A tyrosine on one of the target's helices offers two things at once: a flat ring for neighbouring side chains to lean on and a hydroxyl group for hydrogen bonding. It lies at one end of a site that also holds acidic side chains and an aromatic strand and loop. The target is a bacterial glutaredoxin family protein, and the binder is a helical minibinder of 92 residues.

Target sequence: MSNQNRLIVYYREGCHLCEQMVASLHQEQVKHQASVQFEIEIIDIDDDPELVQKYDVDVPVVMYQNEVIFYHFFDAEEFKNTLRYFQHKTPLKKMK

Starting binder sequence: SRIIDRVIEILERQIEIFERIAAAIEQDDAADDVYRAIRRVIRLQRTIKRLLQELDPDSEEFKRILRRLIQLLTEALRELIRETRDYIRRAQ

This is the structural model for those sequences.
Amino acid sequence: MSNQNRLIVYYREGCHLCEQMVASLHQEQVKHQASVQFEIEIIDIDDDPELVQKYDVDVPVVMYQNEVIFYHFFDAEEFKNTLRYFQHKTPLKKMK
Amino acid sequence: SRIIDRVIEILERQIEIFERIAAAIEQDDAADDVYRAIRRVIRLQRTIKRLLQELDPDSEEFKRILRRLIQLLTEALRELIRETRDYIRRAQ
Repeated sequence: MSNQNRLIVYYREGCHLCEQMVASLHQEQVKHQASVQFEIEIIDIDDDPELVQKYDVDVPVVMYQNEVIFYHFFDAEEFKNTLRYFQHKTPLKKMK
Repeated sequence: SRIIDRVIEILERQIEIFERIAAAIEQDDAADDVYRAIRRVIRLQRTIKRLLQELDPDSEEFKRILRRLIQLLTEALRELIRETRDYIRRAQ
């Protein structure tokens, strides 16, 4: 999978909102698998002191294309808008 | 509560205004940085609306998250102002 279709989730063990976010993203992954495929990479911030310093109070944080798209809650409408926007702005994907 | 419901109404009206502005400039590549800044504002406003709807306003979790989201929204609004100013200068 290309880096363009990768979501990064900054996450912490025991975080209820983090669990809800991951579950929502997995549901979207299944729901849309016939039209757009993306990967979900989950990073436990407690494995890296720099990540704790950066995201401790923000988790869960979802990044797509080097931009934070969600803090705390998943939003299906904004997710759809985000995918549409970045897919149109990626020339290599359009050439394929 | 009535205060929470009133804040949600204000957020909904602000989101609607920003959505209309975003739609008006979406096809203008020269306004791409402004469009992205508006989307960041909309996403944060929708997140705050979701918080107001789902968490107990007396909880420490609600207060902590709201405080941080207000901080992020303020930063996103400053960025939107900066990007709009830069766009206007380029259009002259």

All structures and outcomes here are computed: a prediction, not an assay, decides how each design fares.

The tyrosine is target Y85. The binder's second helix runs from there past target E67, E78 and D75 to F73, while its third helix meets target Y71, H72, V57 and D58. Each substitution is made in the working design, the best so far, and judged against it.

## Design 1: D29E

Predicted binding after D29E is on par with that of the working design. Binder D29, in the loop before the second helix, forms a salt bridge with target K89. Glutamate keeps the charge and adds a methylene group, but only grazes the lysine. This particular ion pair seems to count for little by itself, and D29 stays.

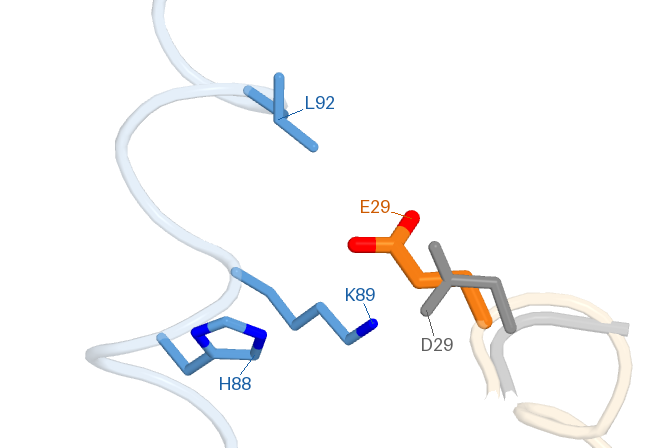
D29E beside target H88, K89 and L92, with the old side chain in gray, the new one in orange and target residues in blue. Each close-up shows one of several predicted models, with close polar atoms joined by dashes; the description keeps to bonds found in a majority of the models.

## Design 2: E75A

As a partner for the target, the E75A variant is presumably the equal of the working design. Neither glutamate nor alanine at this position in the binder's third helix makes lasting contact with the target. Elsewhere, binder E26 loses its salt bridge to target R84, at no evident cost. The substitution is not kept.

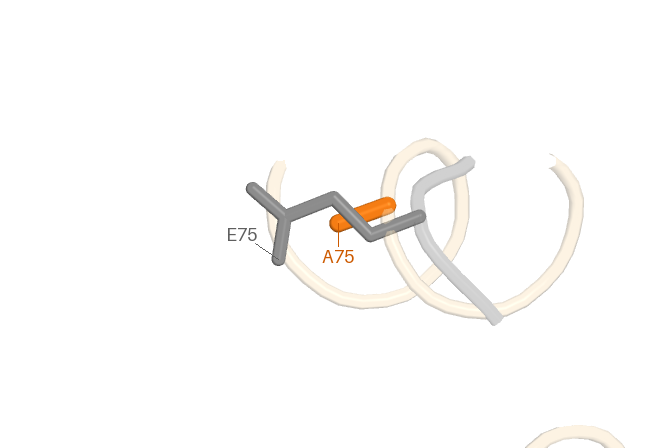
E75A, with no target residue near enough to be drawn.

## Design 3: R36A

One would expect the R36A variant to bind more weakly than the working design. Binder R36, in the second helix, pairs with target E67 and lies against Y85. Alanine does neither, merely brushing target M95. Binder D29 and D32 also lose their salt bridges to target K89, and D32 its hydrogen bond to Y85, which suggests that the arginine steadies this whole end of the interface. R36 is retained.

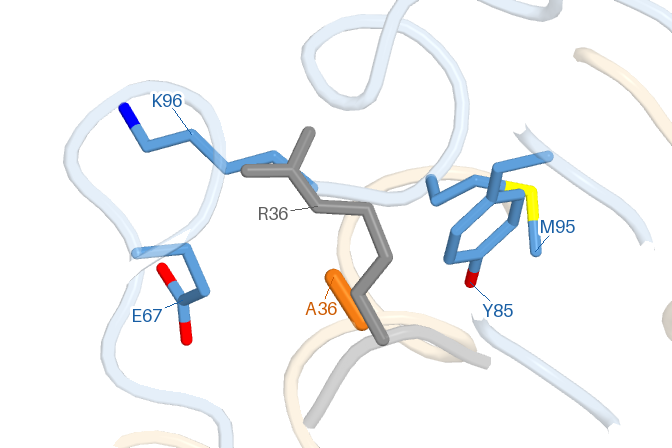
R36A with target E67, Y85, M95 and K96.

## Design 4: R39N

If R39N is made, the working design remains by far the better predicted binder. Binder R39 reaches from the second helix to form a salt bridge with target E78, whereas the short, neutral asparagine finds no stable partner. The binder settles in a different position: its R46 takes up E78, but D29 lets go of target K89 and D32 loses its hydrogen bond to Y85. R39 probably helps hold the helix in register, and it stays.

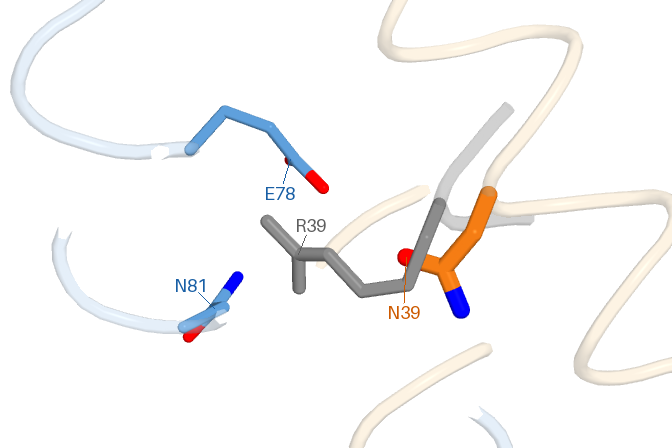
R39N with target E78 and N81.

## Design 5: L55F

The computed outcome of L55F is no real change in engagement of the target. Binder L55, in the loop after the second helix, only skims target F73, while phenylalanine rests against it. Two aromatic rings can pair well, but more contact at this edge brings no apparent benefit. The working design keeps leucine.

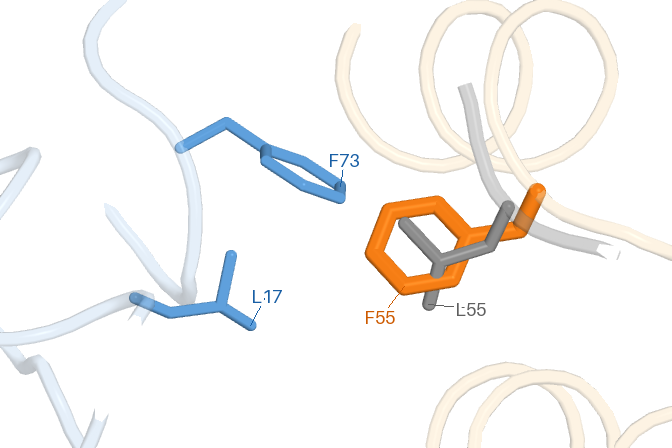
L55F with target L17 and F73.

## Design 6: R40H

R40H marks a large regression in predicted binding. Binder R40, one helical turn beyond R36, also forms a salt bridge with target E67. Histidine, shorter and mostly uncharged at neutral pH, loses that bridge and makes only glancing contact with target Y71. Binder R36 leans toward E67 and away from Y85, and the D32 hydrogen bond to Y85 and the D29 bridge to K89 disappear. E67 appears to be best served by both arginines, so R40 remains.

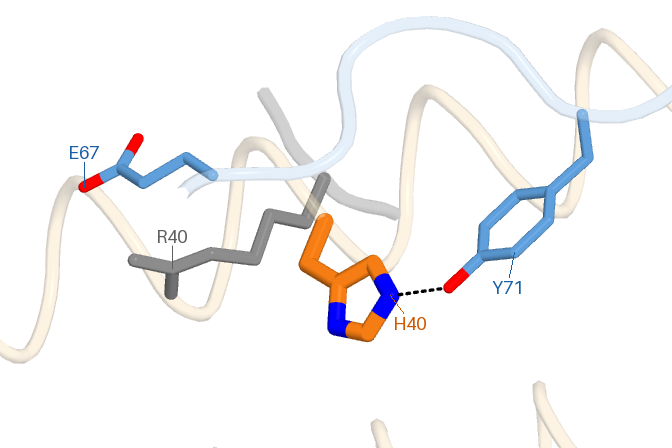
R40H with target E67 and Y71.

## Design 7: E26L

Modelled binding after E26L is better than that of the working design. Binder E26, in the first helix, forms a salt bridge with target R84. Leucine gives this up, settles against Y85 and makes a backbone hydrogen bond to target K89. Covering an aromatic ring plausibly pays more than an ion pair that must compete with water.

Binder R43 rearranges as well, exchanging hydrogen bonds to the backbone of target V68 and I69 for a salt bridge with E78 and a hydrogen bond to T82, so the gain may not be wholly local. E26L enters the working design.

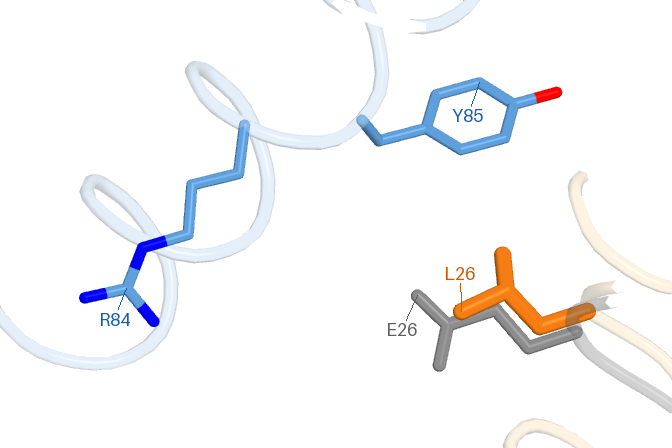
E26L with target R84 and Y85.

## Design 8: R36F

R36F presumably makes the binder far inferior to the working design at binding the target. Binder R36 now lies against target F86 as well as Y85, while still pairing with E67. Phenylalanine preserves only the Y85 contact, and binder L26, D29 and D32 lose interactions with Y85 and K89. Touching the tyrosine is apparently not enough without arginine's reach and charge. The substitution is dropped.

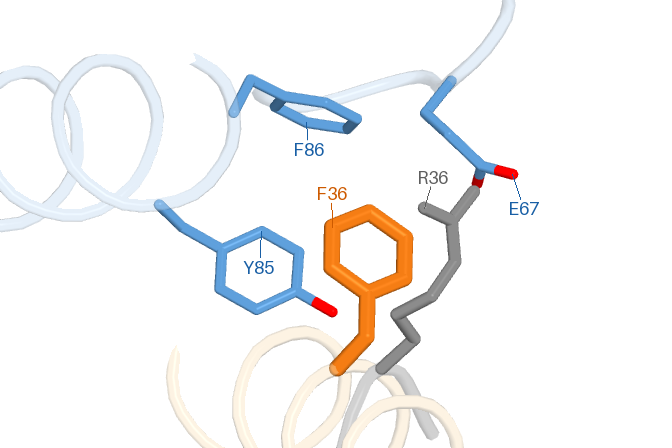
R36F with target E67, Y85 and F86.

## Design 9: D32I

One would expect the D32I variant to hold the target much more weakly than the working design does. Binder D32, near the start of the second helix, hydrogen bonds to target Y85. The nonpolar side chain of isoleucine cannot do so, and just grazes target K93. Binder L26 and R36 leave the tyrosine too, and D29 parts from K89. The aspartate may hold Y85 where its other partners can reach it, and it is retained.

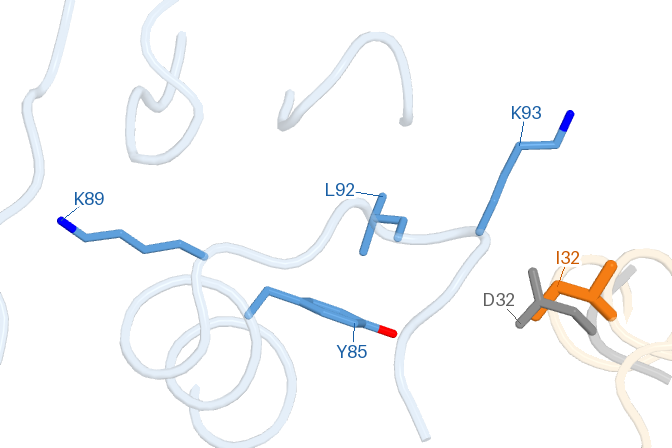
D32I with target Y85, K89, L92 and K93.

## Design 10: I65M

With I65M, the working design is predicted to be outperformed. Binder residue 65, in the third helix, sits against target H72 both before and after the substitution. The unbranched, flexible methionine may fit the histidine ring more closely, but the contacts do not explain the gain: the only difference is that binder L55 loses contact with target F73. I65M is carried forward alongside E26L.

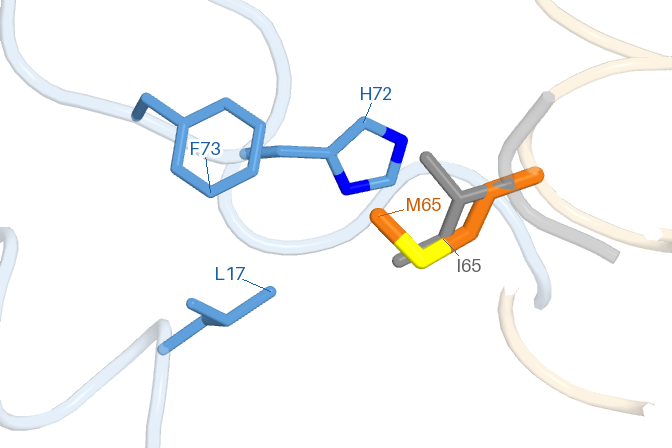
I65M with target L17, H72 and F73.

## Design 11: R36D

The computed outcome of R36D is a loss in engagement of the target. Aspartate reverses the charge facing target E67, gives up the contacts with Y85 and F86, and comes only faintly into touch with K93. Once again, binder L26, D29 and D32 lose interactions with Y85 and K89.

Alanine, phenylalanine and aspartate all lack the long cationic side chain that spans E67 and Y85, which is the likely common cause. The contacts leave unclear why phenylalanine costs the most. R36 stays.

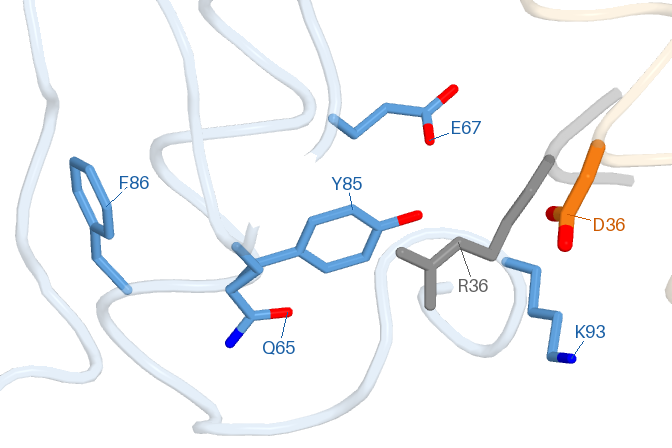
R36D with target E67, Y85, F86 and K93.

## Design 12: R50L

R50L is a step back from the working design in predicted binding. Binder R50, late in the second helix, lies along target F73 and donates a hydrogen bond to the backbone of F74. Leucine keeps the ring contact but has no side-chain donor. Binder T47 also slips off F73, although L55 moves onto it. The position seems to call for a polar tip as well as a hydrocarbon stem, and arginine is kept.

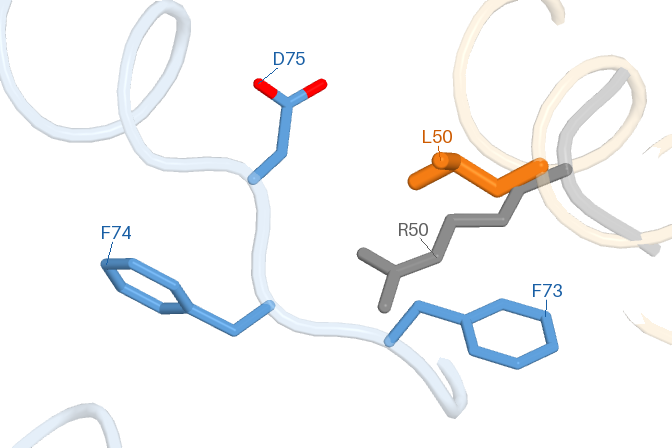
R50L with target F73, F74 and D75.

## Design 13: L51E

Predicted binding after L51E is worse than that of the working design. Binder L51, next along the second helix, presses against target F73, whereas glutamate scarcely meets it. No other contact changes, so the likely cause is local: a carboxylate prefers water and makes a poor cover for a phenyl ring. L51 remains.

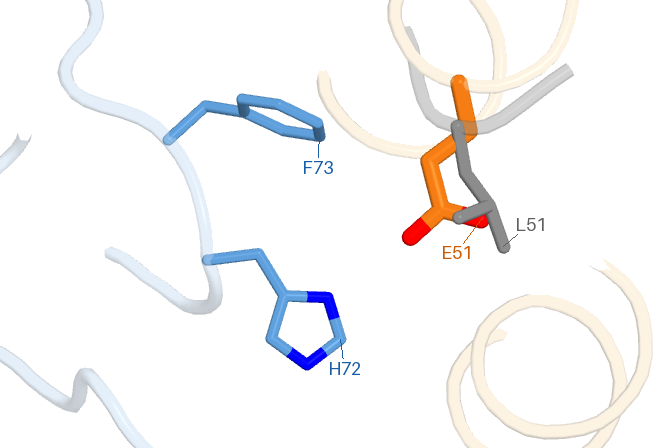
L51E with target H72 and F73.

## Design 14: R43Y

In binding the target, the R43Y variant is presumably far inferior to the working design. Binder R43, in the middle of the second helix, lies against target I69 and E78, forms a salt bridge with E78 and hydrogen bonds to T82. Tyrosine instead touches target F70, D75 and E78 and hydrogen bonds to the backbone of Y71 and F73.

Despite these new contacts, binder L26 and Y35 come away from target Y85, and D29 from K89. The uncharged ring may be accommodated only at the expense of that end of the site. The substitution is not kept.

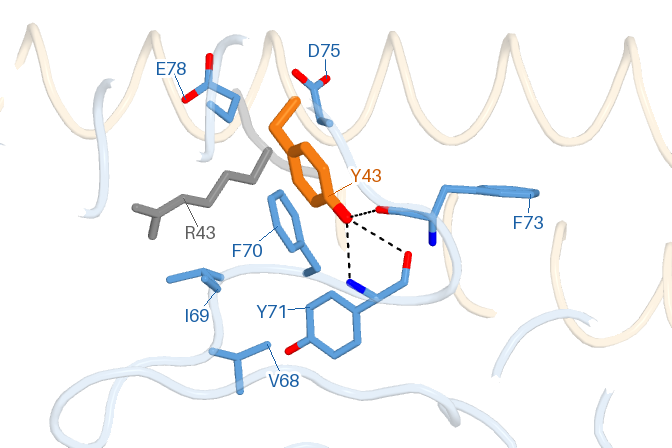
R43Y with target I69, F70, Y71, F73, D75 and E78.

## Design 15: R43N

The R43N variant would be expected to bind far more weakly than the working design. Asparagine hydrogen bonds to the backbone of target I69 but loses the links to E78 and T82. Binder R46 pairs with E78, as it does in the tyrosine variant, without making up the difference. Since a large and a small neutral residue both fare poorly, arginine's combination of charge and reach probably matters more than size alone. R43 is retained.

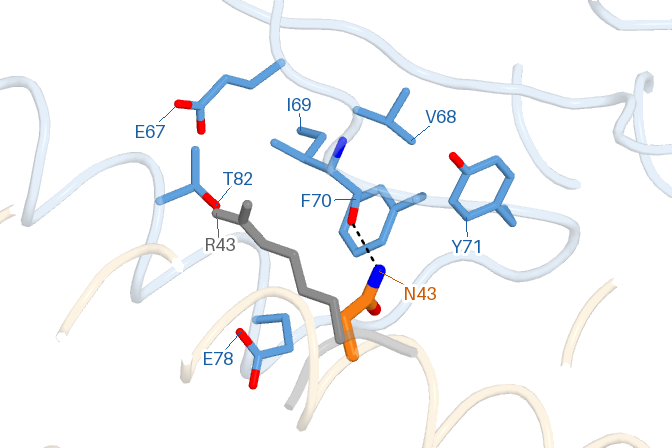
R43N with target E67, V68, I69, E78 and T82.

## Design 16: Y35R

If Y35R is made, the working design remains the better predicted binder. Binder Y35, in the second helix, rests against target Y85, while arginine establishes no persistent contact. Binder L26 also loses Y85, and D29 loses K89. The ring likely helps enclose the target's tyrosine, and a positive charge may be unwelcome so near K89. Y35 stays.

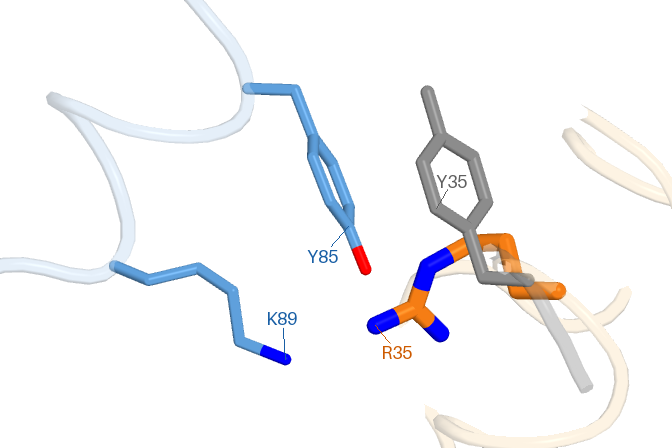
Y35R with target Y85 and K89.

## Design 17: L72M

The computed outcome of L72M is essentially unchanged engagement of the target. Binder residue 72, in the third helix, lies against target Y71 as either leucine or methionine. Both are nonpolar and similar in size, and they seem to serve equally well. Leucine is kept.

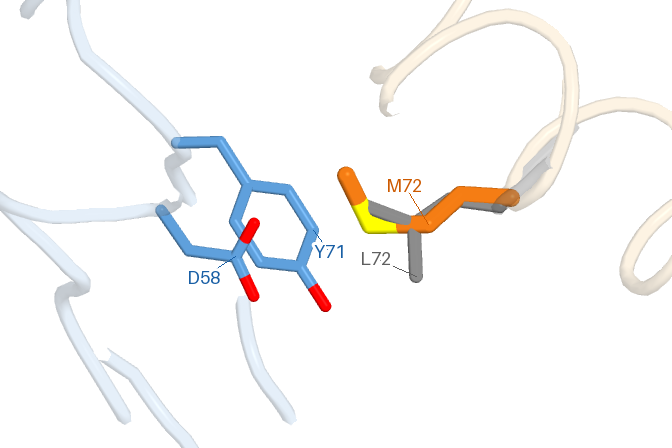
L72M with target D58 and Y71.

## What the target wants

The best design overall carries E26L and I65M. It is predicted to bind far better than the starting design, and its interface is modelled with confidence.

Final binder sequence: SRIIDRVIEILERQIEIFERIAAAILQDDAADDVYRAIRRVIRLQRTIKRLLQELDPDSEEFKRMLRRLIQLLTEALRELIRETRDYIRRAQ

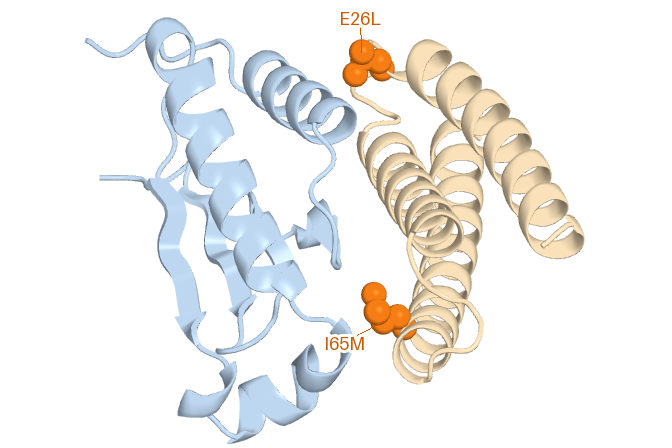
The whole final complex, with the target in pale blue, the binder in pale orange and the side chains that differ from the start as orange spheres.

The predictions favor surrounding target Y85 with complementary binder residues: leucine at 26, a hydrogen-bonding aspartate at 32, an aromatic ring at 35 and arginine at 36. These contacts often break together, even after substitutions farther along the helix, so they are best treated as a unit.

Across the acidic middle of the site, the predictions favor long, positive side chains, with binder R36 and R40 facing target E67, and R39 and R43 facing E78. Every replacement tried for these arginines weakens modelled binding. Salt bridges at the rim seem less important, since binder position 29 tolerates glutamate and position 26 does better with leucine.

At the aromatic end, the predictions favor a nonpolar binder residue at 51 against target F73, an arginine at 50 that also reaches the F74 backbone, and methionine over isoleucine at 65 against H72. Either leucine or methionine at 72 suits target Y71. The changes they disfavor are removing the charge opposite the target's glutamates, placing a charge at binder position 35 or 51, and trading the hydrogen bonds at 32 or 50 for purely nonpolar side chains.